# Minibinder mutations at the surface of a Ruegeria ATPase

The target is an ATPase from an unclassified Ruegeria, and the sequence used may be a single domain of it.

Target sequence: MDLSFRATEAQASAGIADFSRQLLSRGVPPEWVDSVKIAVAEAINNVVEHAYAGPKPGMVNLRCRMMQTALEIQIVDKGVAMPGLHPPDGIPPNIVKERQLLPEGGFGWFMIHQLTSGVIYNREDGINRLCLTFDFADPP

Starting 68-residue minibinder: VDEEEAKELLREFPLSEARIERYHKEWAELAERARRSPRDSRAARRLKRKVRSMYYILRLMLEIVRSR

The site spans a largely acidic helical stretch of the target (Pro30 to Glu42), a loop and hydrophobic helix (Glu104 to Leu115), and a segment near the C-terminus (Asp135 to Asp138). All structures and binding effects here are computed, and none of the binders has been made or tested. Mutations are always in the binder, and each round is compared with the parent sequence, the best design up to that point.

## 1. Phe13→Glu/Lys50→Leu

Phe13, in the binder's first loop, rests on target Gly106, Phe107 and Phe110, while Lys50 in helix 3 grazes target Gln114. The variant ranks far worse. Its pose changes and neither new residue holds a steady contact, probably in part because a carboxylate is a poor substitute for a ring on an aromatic patch.

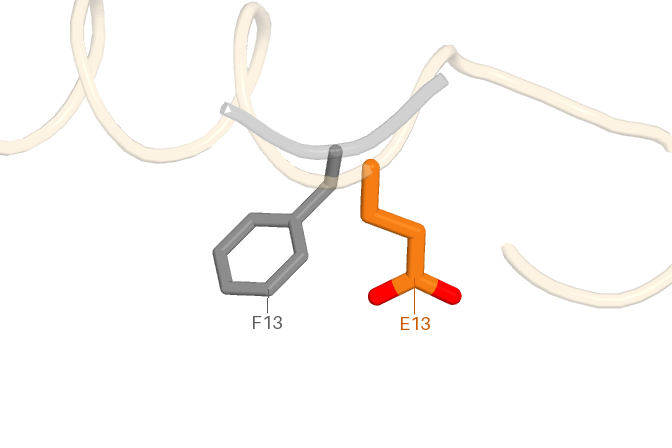
Phe13→Glu, with the old binder laid onto the new pose and no target residue near enough to draw; close-ups show old side chains in gray, new ones in orange and target residues in blue. These views use one predicted model apiece and draw its polar contacts as dashes; the text goes by what most predictions agree on, which may be fewer bonds.

## 2. Phe13→Lys/Trp27→Val/Ser41→His/Lys50→Gln

Phe13 and Lys50 are replaced along with Trp27, which lies in helix 2 against target Met111 and Leu115, and loop residue Ser41, which brushes target Asp138. This combination comes out far behind in the prediction. No reliable pose emerges, and removing two aromatic contacts at once is a plausible cause.

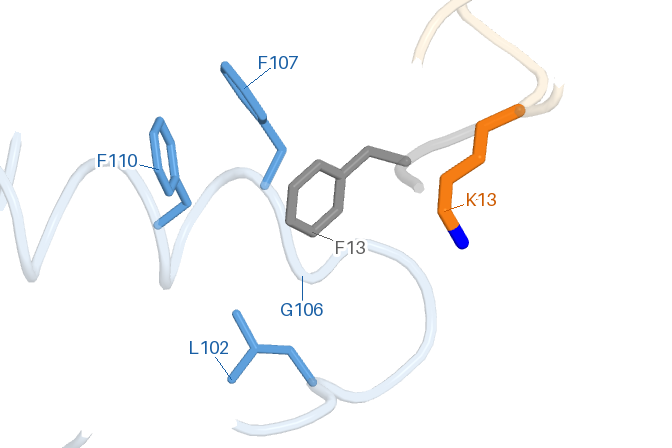
Phe13→Lys, laid onto the parent's pose, beside target Gly106, Phe107 and Phe110.

## 3. Glu26→Tyr/Leu30→Arg

In helix 2, Glu26 sits near the like charge of target Glu42, and Leu30 lies against target Asp34, Ser35 and Ile38. The pair ranks far worse. Tyr26 finds no lasting partner, and binder Ala43 loses its backbone hydrogen bond to target Asp138. Arg30 forms a salt bridge with target Asp34 but also approaches target Lys37, whose repulsion may offset that gain.

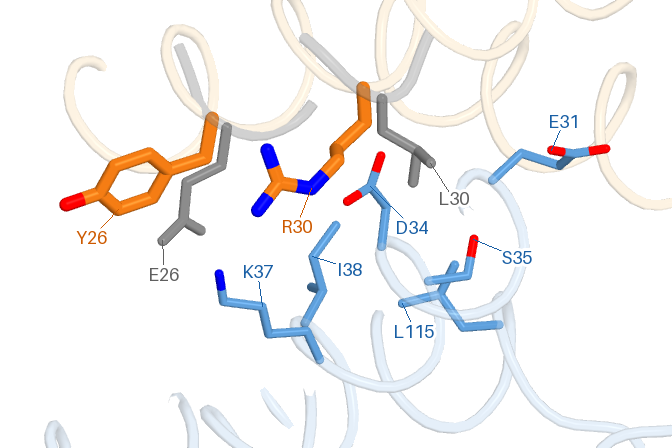
Leu30→Arg and Glu26→Tyr near target Asp34, Ser35, Lys37 and Ile38.

## 4. Glu26→His/Ala34→Val/Met54→Lys/Leu58→Phe

Glu26 neighbors target Glu42, and Ala34 scarcely reaches target Glu31. In helix 3, Met54 contacts target Phe107, Phe110 and Met111, and Leu58 contacts Phe107. The prediction puts the variant far behind. Its placement is uncertain, but burying the Lys54 charge against hydrophobic residues is a likely liability.

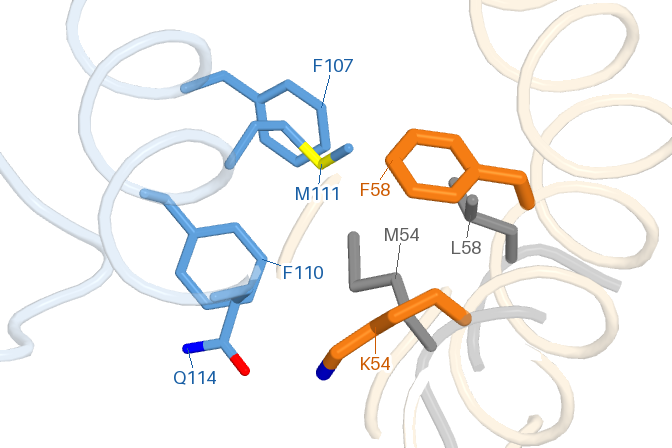
Met54→Lys and Leu58→Phe with target Phe107, Phe110, Met111 and Gln114.

## 5. Phe13→Tyr/Trp27→Val

The ring on target Gly106, Phe107 and Phe110 gains a hydroxyl, and the side chain on target Met111 and Leu115 shrinks. The result ranks worse. The pose shifts, with Tyr13 hydrogen bonding to the backbone of target Pro103 and Val27 meeting target Phe107 and Met111. Binder Leu9 and Leu15 leave target Phe110 and Phe107, respectively, which may cost more than the new contacts return.

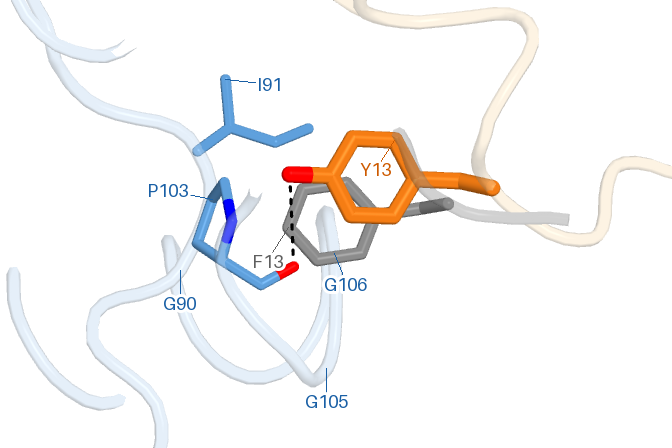
Phe13→Tyr, with the old binder laid onto the new pose, among target Ile91, Pro103, Gly105 and Gly106.

## 6. Tyr23→Trp/Trp27→Val

Tyr23 in helix 2 covers target Phe107 and Met111, one turn from Trp27 on target Met111 and Leu115. This variant falls far behind in the prediction. It has no dependable pose, so contacts cannot explain the result, although a bulkier ring may fit poorly at position 23.

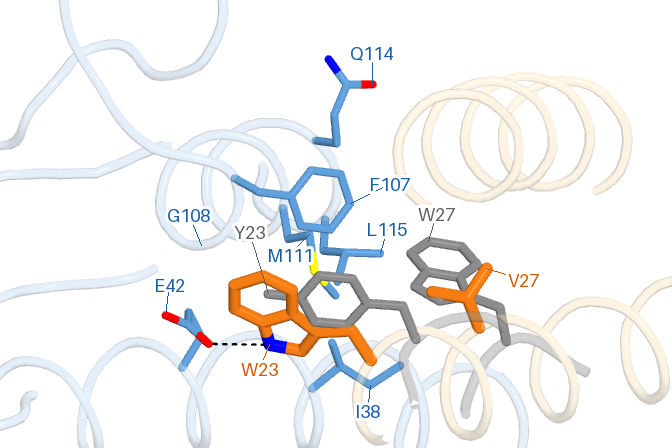
Tyr23→Trp and Trp27→Val facing target Glu42, Phe107, Met111 and Leu115.

## 7. Phe13→Tyr/Trp27→Ile/Arg46→Lys/Leu47→His

The aromatic contacts of Phe13 and Trp27 change together with two helix 3 residues: Arg46, which skims target Asp135, and Leu47, which rests on target Glu31 and Trp32. The set ranks far worse. The binder cannot be placed with confidence, and no single mutation can be blamed.

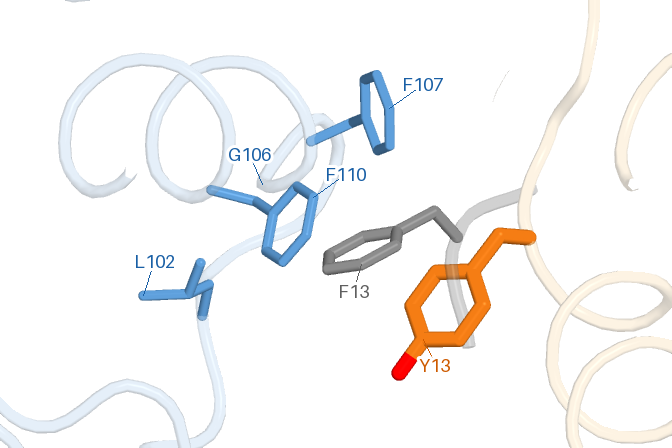
Phe13→Tyr, laid onto the parent's pose, next to target Gly106, Phe107 and Phe110.

## 8. Phe13→Tyr/Tyr23→Arg/Trp27→Val/Leu47→His

Phe13, Tyr23 and Trp27 all lie on the target's hydrophobic patch, and Leu47 on target Glu31 and Trp32. The variant comes out ahead in the prediction and becomes the parent sequence, with all four mutations.

Arg23 keeps contact with target Phe107 and Met111 while adding a salt bridge to target Glu42. His47 preserves the leucine's contacts and hydrogen bonds to target Ser35. Tyr13 stays on target Gly106 and Phe107, and Val27 makes only slight contact. Comparison with round 5 points to Arg23 and His47, separately or together, as the difference. Both appear suited to the border between hydrophobic and polar surface, since each can pack and also make a polar bond.

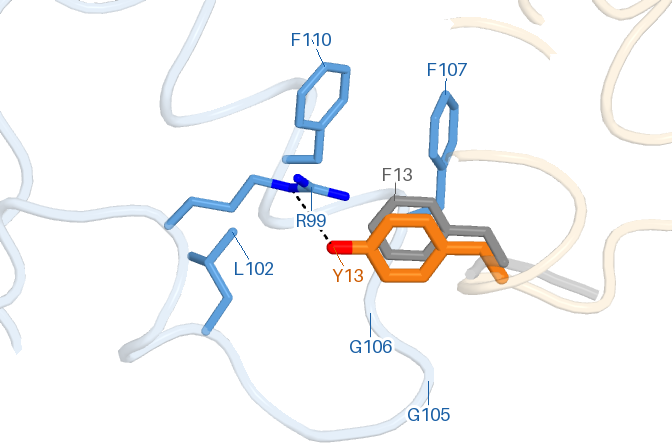
Phe13→Tyr with target Arg99, Gly105, Gly106, Phe107 and Phe110.

## 9. Glu29→Ala/Met54→Leu

Glu29 in helix 2 just reaches target Asp34, and Met54 now contacts target Phe110, Met111 and Gln114. The pair ranks better, and both mutations pass into the parent sequence. Leu54 sits against target Met111, Gln114 and Leu115, binder Leu58 gains target Met111, and Ala29 has no steady contact. Snugger packing and one fewer carboxylate near an acidic surface could each contribute.

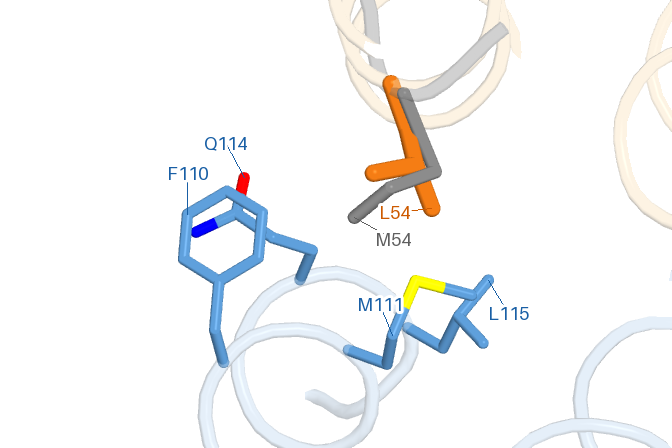
Met54→Leu against target Phe110, Met111, Gln114 and Leu115.

## 10. Pro14→Val/Arg19→Gln/Arg39→Glu/Met61→Gln

Pro14 and Arg19 both contact target Glu104, the arginine through a salt bridge. Loop residue Arg39 pairs with target Glu31, and Met61 touches target Phe107. The variant lands far behind in the prediction. The pose shifts, and of the new residues only Gln61 stays in contact. Losing two salt bridges, and reversing one charge near target Glu31, probably accounts for much of this.

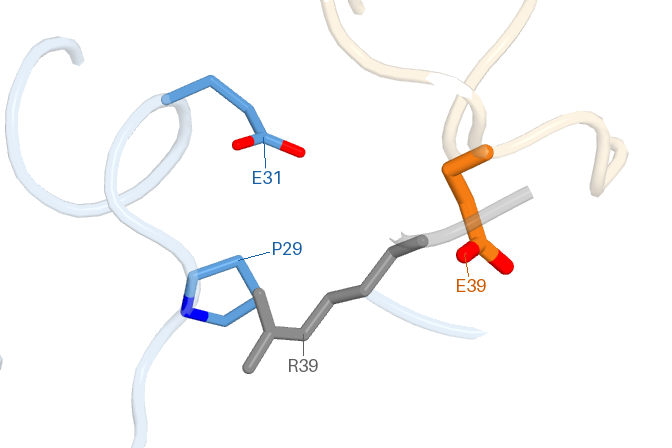
Arg39→Glu near target Pro29 and Glu31.

## 11. Arg23→Ile/Val27→Tyr

In the parent sequence, Arg23 bridges target Glu42 and Glu104 while lying on Phe107 and Met111, and Val27 lightly meets target Ile38 and Met111. Replacing them ranks far worse. Ile23 keeps the hydrophobic contacts and Tyr27 packs against target Ile38, Met111 and Leu115, but both salt bridges vanish. Extra packing apparently does not replace the charge pairing.

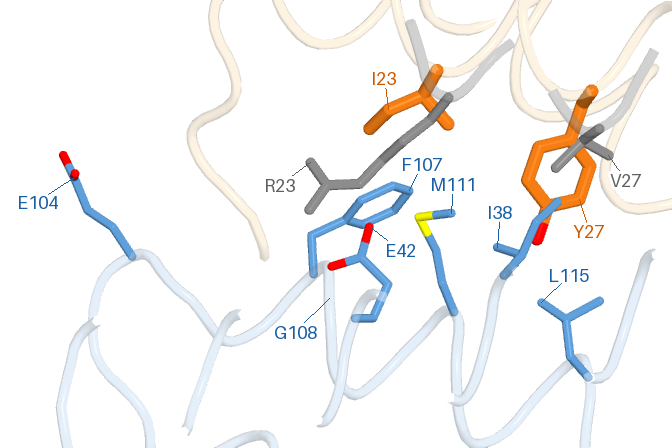
Arg23→Ile and Val27→Tyr among target Ile38, Glu42, Glu104, Phe107 and Met111.

## 12. Leu15→Ile/Glu26→Gln/Ala34→Arg/His47→Gln

Leu15 contacts target Glu104 and Phe107, Glu26 lies on target Ile38 near Glu42, Ala34 grazes target Glu31, and His47 hydrogen bonds to target Ser35. The variant comes out behind in the prediction. Gln26 removes the like-charge pairing and Arg34 takes over bonding to Ser35, but Gln47 retains only target Trp32 and Ile15 only Phe107. Those losses may outweigh the gains.

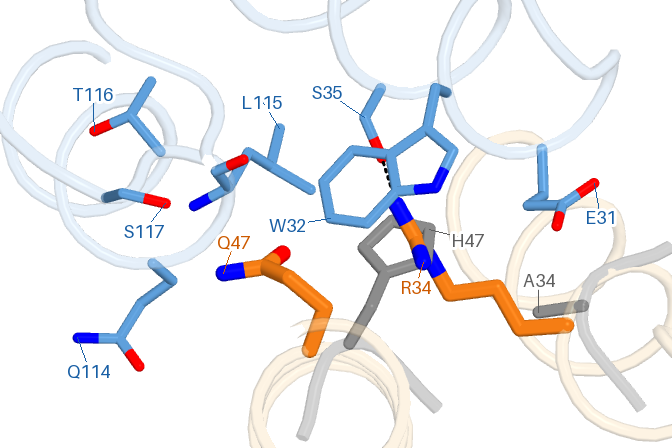
His47→Gln and Ala34→Arg around target Glu31, Trp32 and Ser35.

## 13. Leu30→Ala/Ala43→Arg

Leu30 touches target Glu31, Asp34, Ser35 and Ile38. Ala43, early in helix 3, lies on target Phe136 and Ala137 and bonds through its backbone to Asp138. The ranking is essentially unchanged, and the parent sequence is kept. Ala30 holds only Asp34, whereas Arg43 extends along target Asp135 to Pro139 and hydrogen bonds to the Ala137 backbone. A loss and a gain may cancel, or neither may matter much.

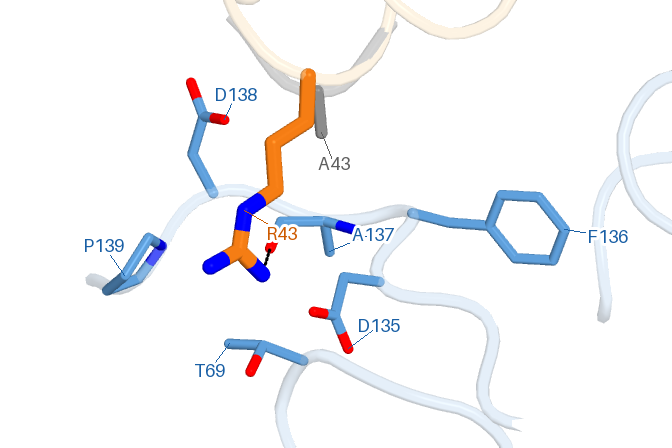
Ala43→Arg along target Asp135 to Pro139.

## 14. Tyr13→Phe/Arg19→Trp/Ala34→Val/Val51→Glu

Tyr13 now hydrogen bonds to target Arg99, and Arg19 pairs with target Glu104. Ala34 and Val51 only brush target Glu31 and Ser35, respectively. This set ranks far worse. In a shifted pose, Phe13 stays on target Gly105 to Phe107, Trp19 meets Phe107, Val34 rests on Glu31, and Glu51 has no stable partner. Two lost polar links and an added acid near the acidic helix are plausible causes.

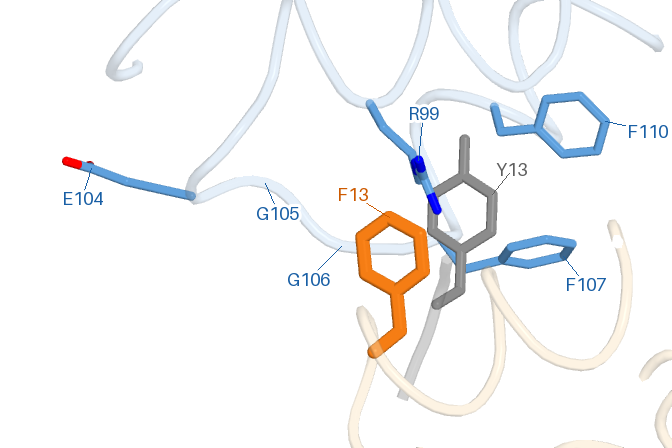
Tyr13→Phe with target Arg99, Gly105, Gly106 and Phe107.

## 15. Arg19→Ala/His47→Asp/Val51→Met/Leu58→Met

Arg19 pairs with target Glu104, His47 contacts target Glu31, Trp32 and Ser35, Val51 skims Ser35, and Leu58 lies on target Phe107 and Met111. The prediction leaves the variant far behind. No trustworthy pose is found, though Ala19 cannot form a salt bridge and Asp47 would probably be repelled by target Glu31.

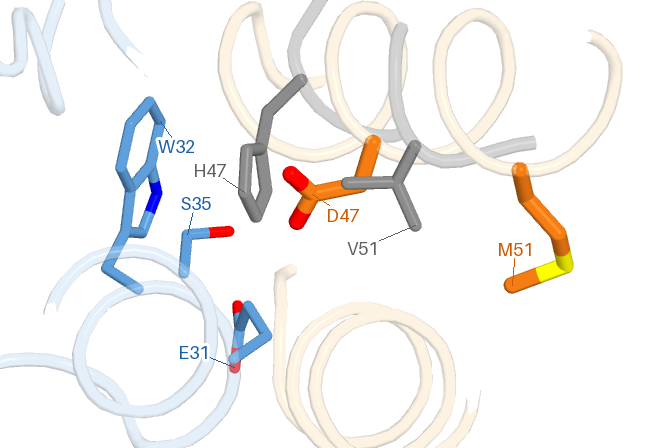
His47→Asp and Val51→Met, laid onto the parent's pose, beside target Glu31, Trp32 and Ser35.

## 16. Pro14→Tyr/Leu30→His

Pro14 rests on target Glu104, and Leu30 on target Glu31, Asp34, Ser35 and Ile38. The double mutant ranks far worse. His30 keeps all four partners and adds hydrogen bonds to Ser35, while Tyr14 hardly reaches Glu104. The contacts do not explain so large a drop, but the proline may help shape the binder's loop.

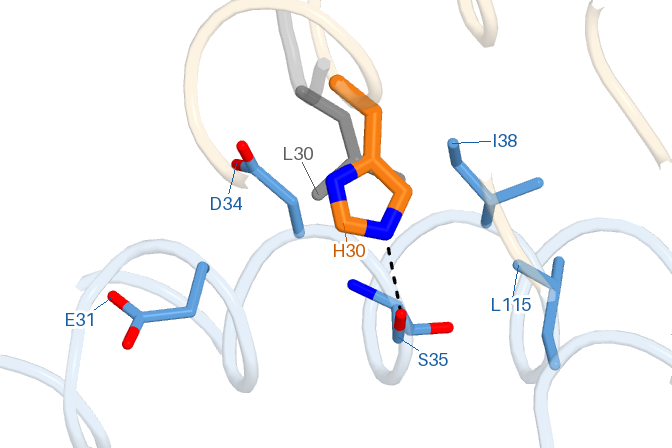
Leu30→His against target Glu31, Asp34, Ser35 and Ile38.

## 17. Arg23→Pro/Arg33→Leu/Arg39→Leu/Ser41→Gln

Arg23 pairs with target Glu42 and Glu104, Arg33 with target Asp34, and Arg39 with target Glu31, while Ser41 grazes target Asp138. The variant comes out behind in the prediction. Pro23 touches only target Met111, the leucines keep some packing, and Gln41 remains marginal. All three arginines' salt bridges are gone, a loss perhaps softened by a new one between binder Arg19 and target Glu42.

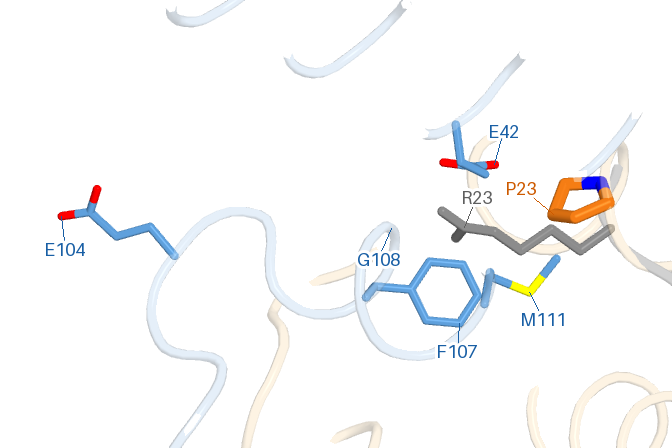
Arg23→Pro near target Glu42, Glu104, Phe107 and Met111.

## Final design and what the target favors

The best design comes from round 9 and carries Phe13→Tyr/Tyr23→Arg/Trp27→Val/Glu29→Ala/Leu47→His/Met54→Leu. It ranks far better than the start, and its predicted interface is confident.

Final sequence: VDEEEAKELLREYPLSEARIERRHKEVAALAERARRSPRDSRAARRHKRKVRSLYYILRLMLEIVRSR

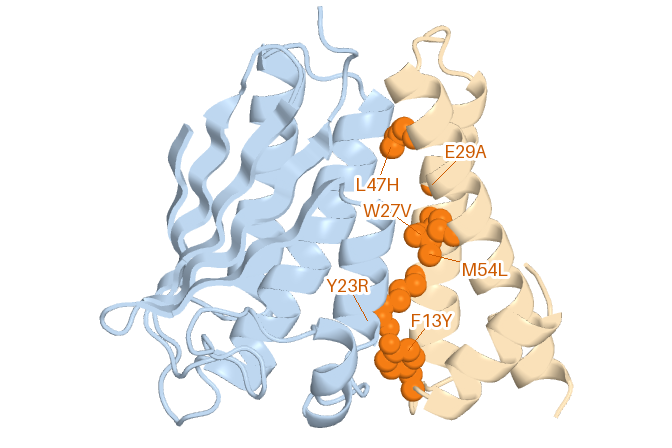
The final complex, with the target in pale blue, the binder in pale orange and side chains that differ from the start as orange spheres.

The predictions favor a hydrophobic center bordered by positive charge, although mutations were always made in groups and individual roles are inferred. Binder Leu9, Leu15, Leu54, Leu58 and Met61 cover the target patch formed by Phe107, Phe110, Met111 and Leu115. Position 13 suits an aromatic ring, with tyrosine also reaching target Arg99, while valine suffices at 27 in the final setting.

Around this center, binder arginines at 19, 23, 33 and 39 pair with target Glu104, Glu42, Asp34 and Glu31, and Arg23 also packs against the patch. Histidine at 47 combines packing on target Trp32 with a hydrogen bond to Ser35, and the backbone at binder positions 42 and 43 holds target Asp138.

The predictions argue against charged residues at 13 or 54, acids at 39, 47 or 51, and removal of the interface arginines. Variants replacing Pro14, or putting arginine or histidine at 30, also rank far worse, so an added salt bridge or hydrogen bond does not by itself mean stronger predicted binding.